A tyrosine on one of the target's helices is the landmark of this binding site, which also takes in leucine- and proline-bearing loops and a charged lysine and aspartate. The target is a P-loop containing nucleoside triphosphate hydrolase protein from Glomeromycetes, possibly a single domain of it, and the design is a helical minibinder of 78 residues.

Target sequence: MRNLRQPSQKLEILSNFIIENYNKFRKKSNITNKPLIVGLNGIQGCGKTTIANELVKYLKATNDLSVVTCSIDDFLLTYKDQCKLAEKNFGNKLLEFRGQPGTHDILLGKQILQELCDVQKKYSDLHENVSIPSYDKSLNNGRGDRSPNWNVILPPIHIILIDGWCLGFNHLSSSKLKEAYDNASSCSALKSHPISHLEIINENLKQYEENWYPFLDIFICIEAEDINYVYQWRLEQEHNMKKTGKNGMSDEQVKSFIDRYMPSYELYLETLYNENFFSGNFKEIYGMHLKLLLNREREIIKVTLF

Starting binder sequence: MSDEEILEKLRRILGDEYEKVEEFFRKLIKQLAGRKLDRLQKRFLIEILRKKFPKFANPELFSEEIIEQLVNAYRKEQ

Structure prediction before any mutation:
Amino acid sequence: MRNLRQPSQKLEILSNFIIENYNKFRKKSNITNKPLIVGLNGIQGCGKTTIANELVKYLKATNDLSVVTCSIDDFLLTYKDQCKLAEKNFGNKLLEFRGQPGTHDILLGKQILQELCDVQKKYSDLHENVSIPSYDKSLNNGRGDRSPNWNVILPPIHIILIDGWCLGFNHLSSSKLKEAYDNASSCSALKSHPISHLEIINENLKQYEENWYPFLDIFICIEAEDINYVYQWRLEQEHNMKKTGKNGMSDEQVKSFIDRYMPSYELYLETLYNENFFSGNFKEIYGMHLKLLLNREREIIKVTLF
Amino acid sequence: MSDEEILEKLRRILGDEYEKVEEFFRKLIKQLAGRKLDRLQKRFLIEILRKKFPKFANPELFSEEIIEQLVNAYRKEQ
């Protein structure tokens, strides 16, 4: 309903949060060329891609800030390596397909984030361009693969916005994981899997925590008032795509797709939504993490600043 | 001013530095790989040029419009 001249409430709140932190970042940093790196978590269908694209346009138009976006999906394993992972973990439905922790190329993601931090210096010296990998979900009959064509990044870059459905998840201790599993109802998504399979996903998260999370300067998460909105939101997204004539999933296939993500939502969202993502002295970390709580219509119910 | 005229004037203004500037533009055009520059990218490029080559620091001789025309002219020569 709103256009770019009259930003939505979400766009206004997120842009102000980013601008305020960008200004603080530039005052504190002796590294004048390093972009601010913004993590964005949101469940499927929450609108994170739409808002990211709106932020790119809005921040450029209103503040002369150049924003580059990417997704953790851009760092997924190649099709070949994903098939090797599935074979190595035969019988583990969590690792059969892309998406879950363990299905990303961690070192590639680390390398690209490091290169993006230096992009303005590299360009000024006419060194090789920095490129972000791209993942084509249509290849291999929908199983996807890394595209041979990467996205070249041209400076200036003030902000990098990286999004992911599991970005910001932190592993649980063995005792907390066992407690969550034992206390889950017999109908929960957790009980659809042996605990040993969930332990693998949990262990895999340590690689993200060690190699990716240290790059994040500020963090945004989008919470649904009810996690079950993910089914409705993803279904709406699929139906809208089909109206444009694209092939898509049936309603049952959408449910099965989302069901593969639900175990991780059940394990990791509570901490993500209720604790500051950053560790440290409260005075130093306050204001670096923002949460939006959305109703079924994706309207803001509450804003939390940690 | 035609592309040939602007390049000829550039040669005369730059003198001994012309070959270094030409090499910079040739490398730049290769890195751009046919992409158009947006407003912020043009501003950043101009800032780099003015820092690397002092004669580009004079906006009366090398306005933003002239620098854009130079980029386009070198593209056509490639």

All structures here are computed models, and every effect on binding is an estimate that no experiment has checked. Each variant is made from and compared with the baseline, the best design up to that point.

## Variant 1: F44V

F44V changes Phe44 in binder helix 3, whose ring lies against target Gln120, Tyr123, Pro155 and Pro156. Predicted affinity falls steeply, and the baseline stays. No reliable bound arrangement emerges, probably because valine is too short to span the space between the tyrosine and the prolines.

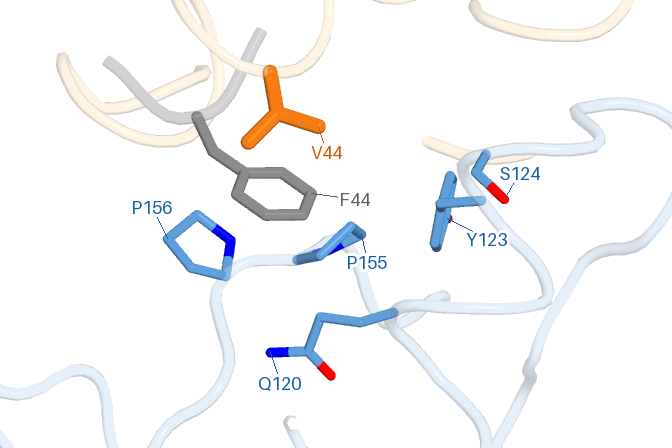
F44V near target Gln120, Tyr123, Pro155 and Pro156, with the old side chain gray, the new one orange and target residues blue. Throughout, dashed lines are the polar contacts of just the one model drawn; the discussion ignores those that don't recur across predictions.

## Variant 2: D38W

Asp38, in a binder loop, forms a salt bridge with target Lys60. The change D38W is predicted to be harmful and is dropped. The binder's placement becomes uncertain, which may reflect the lost negative charge, the bulk of tryptophan, or both.

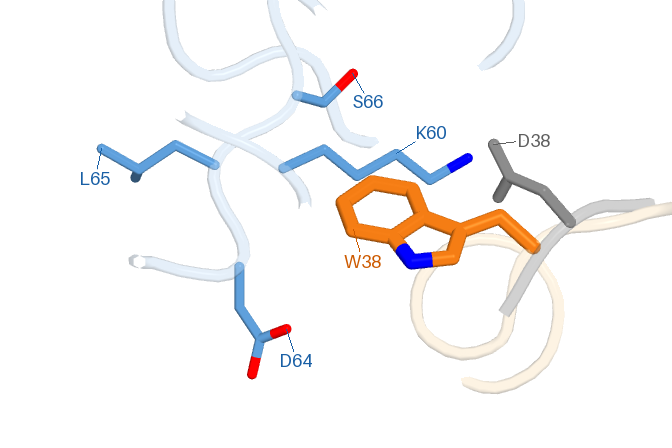
D38W with target Lys60, Asp64, Leu65 and Ser66.

## Variant 3: L40Y

L40Y replaces a leucine in binder helix 3 that nestles among target Lys60, Asp64, Ser66 and Pro156. The modelled interface deteriorates severely, so leucine remains. The complex cannot be modelled with confidence; a space suited to leucine may be too tight for a longer, rigid ring with a polar tip.

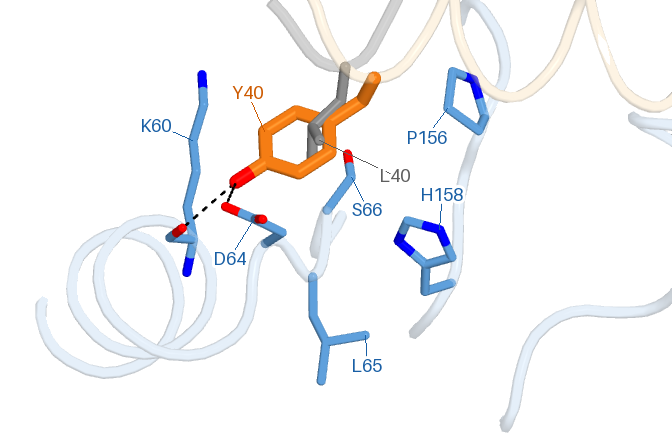
L40Y among target Lys60, Asp64, Ser66 and Pro156.

## Variant 4: L40Y and R43I

Here L40Y, at the leucine beside target Lys60 and Pro156, is paired with R43I, which replaces a helix 3 arginine salt-bridged to target Asp64. The pair is far inferior by the score, and neither change is kept. No dependable complex results. Isoleucine cannot form the salt bridge, but L40Y is already very damaging alone, so the cost of R43I is unknown.

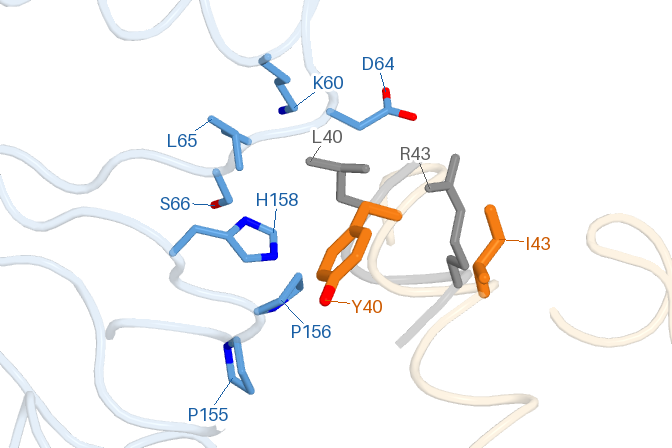
L40Y and R43I, laid onto the earlier design's pose, near target Lys60, Asp64, Ser66 and Pro156.

## Variant 5: Q41N

Gln41 in binder helix 3 rests on target Leu154, and Q41N shortens it by one methylene group. This is predicted to diminish binding greatly, and glutamine is retained. The model settles on no clear binding mode. Since both residues carry an amide, the likely causes are asparagine's shorter reach and lower helix propensity.

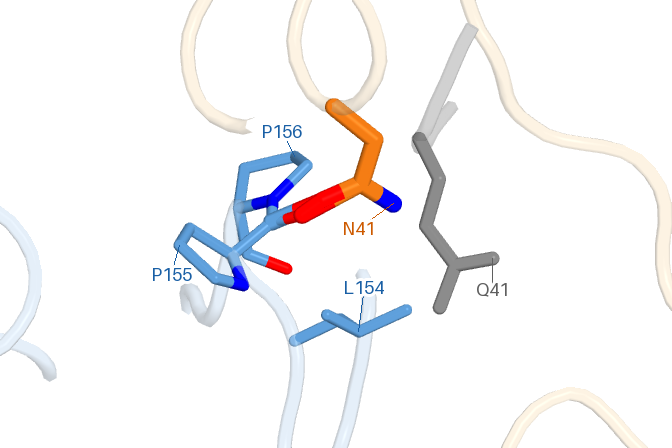
Q41N beside target Leu154, Pro155 and Pro156.

## Variant 6: Q31R

Q31R changes Gln31 in binder helix 2, which touches target Leu126 and Asn129, hydrogen-bonds to the backbone of His127, and bonds to Asn129 through its own backbone. The modelled interface improves, and this variant becomes the baseline. Arg31 preserves those interactions, adds a hydrogen bond to the backbone of target Leu126 and lies against His127. Its long side chain, ending in several hydrogen-bond donors, appears well matched to this loop's carbonyl oxygens.

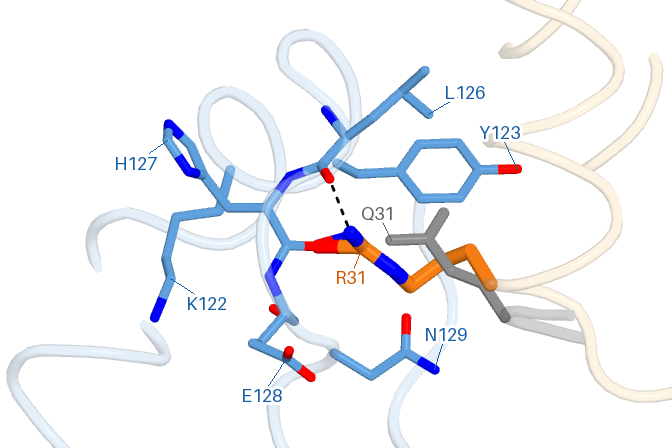
Q31R with target Tyr123, Leu126, His127, Glu128 and Asn129.

## Variant 7: R31S

R31S puts serine in place of the binder arginine that bonds to the backbone of target Leu126 and His127. Predicted affinity falls, so Arg31 stays. Ser31 makes only a hydrogen bond to target Asn129, while binder Lys27 loses contact with target Leu126, and binder Leu28 with target Tyr123. A long side chain here may therefore help seat the neighbouring part of helix 2.

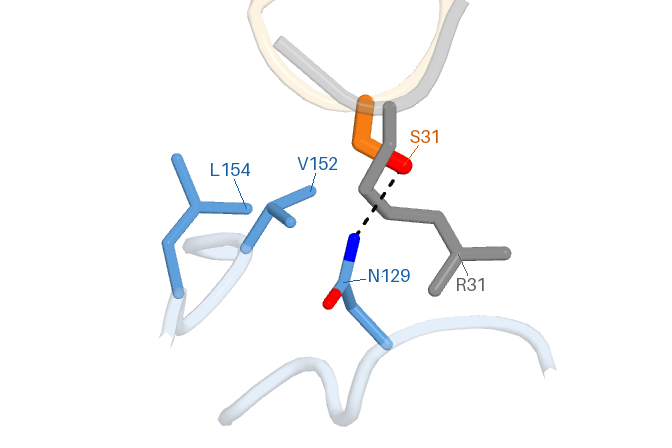
R31S, with the old binder laid onto the new pose, near target Asn129, Val152 and Leu154.

## Variant 8: F44N

F44N exchanges the binder ring lying between target Tyr123 and the prolines for a small amide. The change is predicted to be very harmful and is discarded. As with valine, the binder has no trustworthy position on the target, which suggests that this largely nonpolar surface needs a large hydrophobic partner.

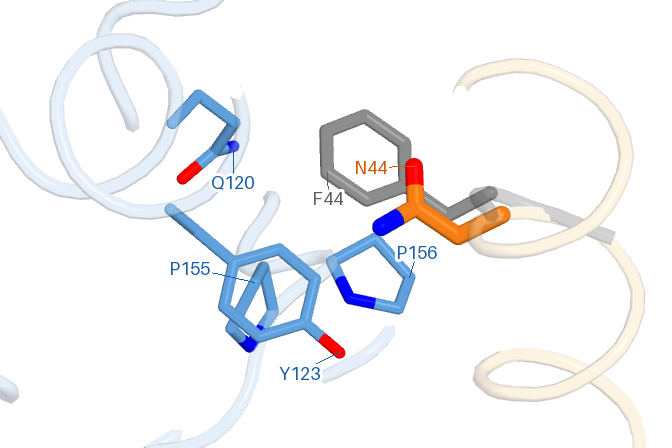
F44N facing target Gln120, Tyr123, Pro155 and Pro156.

## Variant 9: I29V

Ile29 in binder helix 2 has no persistent contact with the target, and I29V trims it by one carbon. Predicted affinity rises, and the change joins Q31R in the baseline. Val29 also stays off the interface, although binder Lys52 now packs against target Ser124. A small adjustment of the helices is possible, but direct contacts do not explain the gain.

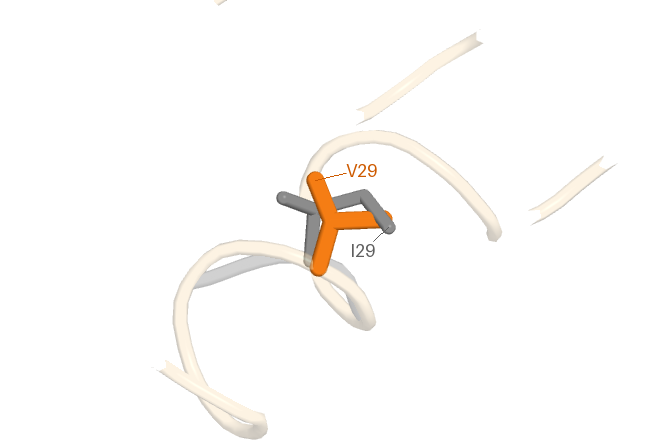
I29V, with no target residue close enough to be drawn.

## Variant 10: L40Y

L40Y is now made in the baseline carrying Val29 and Arg31, where binder Leu40 touches target Lys60, Asp64 and Pro156. By the score the variant is far inferior, and it is set aside. The bound arrangement is again unresolved, suggesting a local mismatch that the helix 2 changes do not offset.

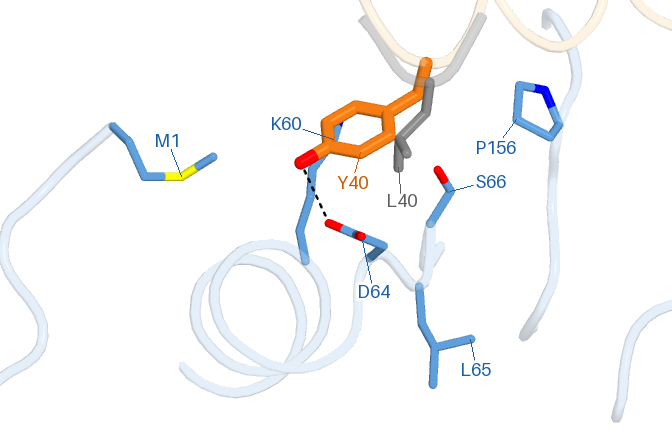
L40Y next to target Lys60, Asp64, Leu65, Ser66 and Pro156.

## Variant 11: F44L and I48L

F44L and I48L alter successive turns of binder helix 3, where Phe44 meets target Gln120, Tyr123 and the prolines, and Ile48 meets Tyr123 and Ser124. Together they are predicted to diminish binding sharply, and the baseline is unchanged. No convincing complex is obtained. Loss of the aromatic ring would fit the other results at position 44, but the altered branching at position 48 may also contribute.

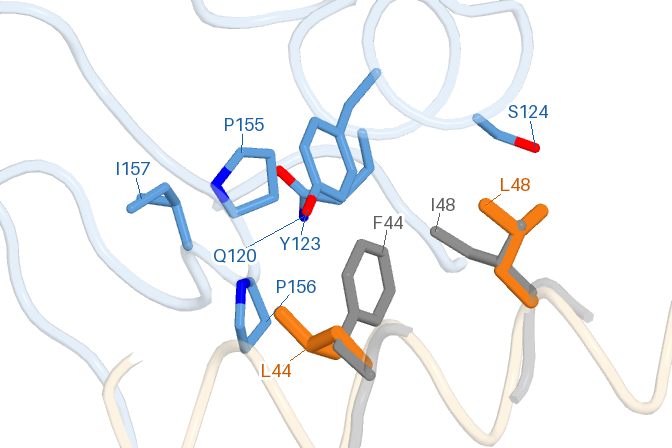
F44L and I48L, laid onto the earlier design's pose, with target Gln120, Tyr123, Ser124, Pro155 and Pro156.

## Variant 12: L32V

In the baseline, Leu32 of binder helix 2 leans on target Leu154. L32V is predicted to be harmless but brings no advantage, and it is not adopted. Val32 only grazes target Tyr123, and binder Lys52 no longer packs against target Ser124. Neither of the lost contacts seems decisive.

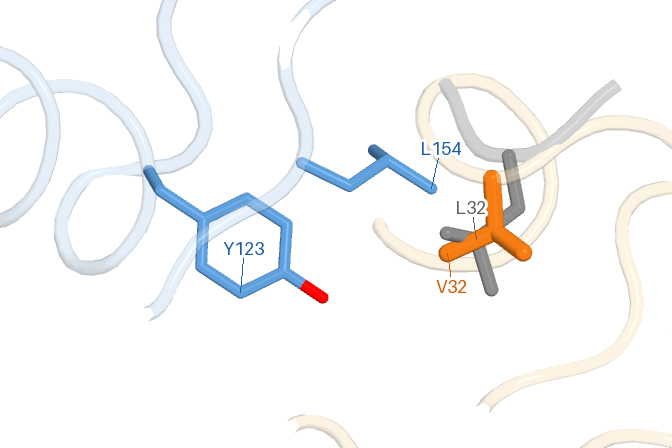
L32V near target Tyr123 and Leu154.

## Variant 13: E77Q

E77Q neutralises Glu77 in binder helix 4, a residue without lasting target contact. Predicted affinity is essentially unchanged, and the baseline stands. Gln77 does not engage the target either, which probably explains why the charge matters little.

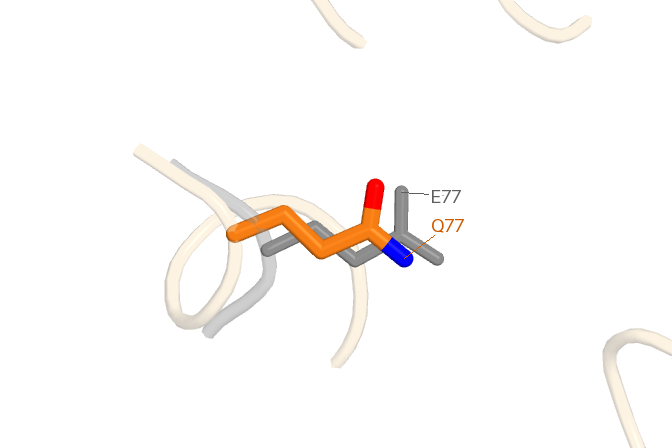
E77Q, with no target residue within drawing distance.

## Variant 14: F62Q and E77Q

F62Q, in a binder loop, is combined with E77Q in helix 4; neither original residue consistently touches the target. The combination is predicted to boost binding, and both changes enter the baseline. Neither glutamine makes a stable target contact, so the reason is unclear. Because E77Q alone is neutral, the gain probably depends on F62Q, by itself or together with its partner.

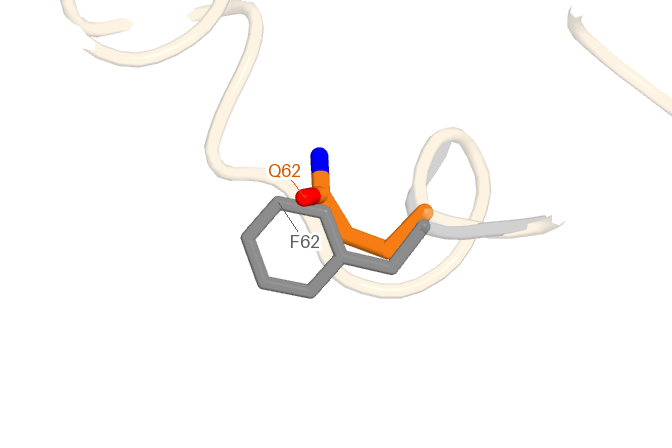
F62Q, with no target residue near enough to appear.

## The resulting design

The best design overall is variant 14, which carries I29V, Q31R, F62Q and E77Q. It is far superior to the starting binder by the score, and its interface is modelled with confidence.

Final binder sequence: MSDEEILEKLRRILGDEYEKVEEFFRKLVKRLAGRKLDRLQKRFLIEILRKKFPKFANPELQSEEIIEQLVNAYRKQQ

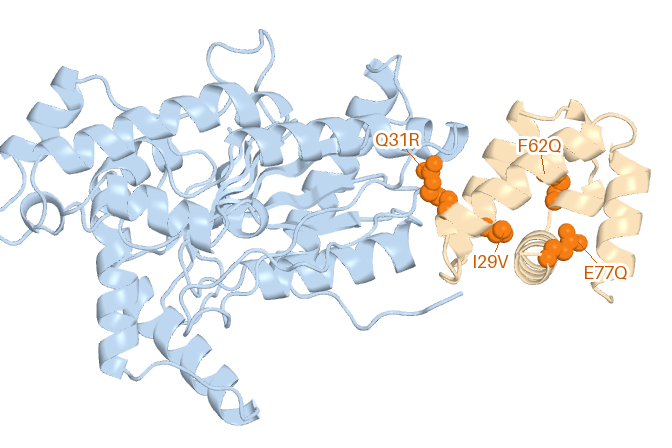
The final complex, with the target pale blue, the binder pale orange and side chains that differ from the start as orange spheres.

## What the target asks of a binder

The predictions favor an interface centred on binder helix 3: phenylalanine at position 44 against target Tyr123, Pro155 and Pro156, leucine at 40 beside target Lys60 and Asp64, and glutamine at 41, which contacts target Pro156 in the final model. On helix 2, arginine is the best residue tried at position 31, donating hydrogen bonds to the backbone of target Leu126 and His127.

Complementary charges surround this core. Binder Asp38 pairs with target Lys60, binder Arg39 and Arg43 with target Asp64, and binder Lys52 with target Asp125, though only Asp38 is varied on its own. Away from the interface, the predictions favor Val29 and the combination of Gln62 and Gln77, while position 32 tolerates valine. They argue against smaller, nonaromatic residues at 44, tyrosine at 40, tryptophan at 38, and shortening to asparagine at 41 or serine at 31.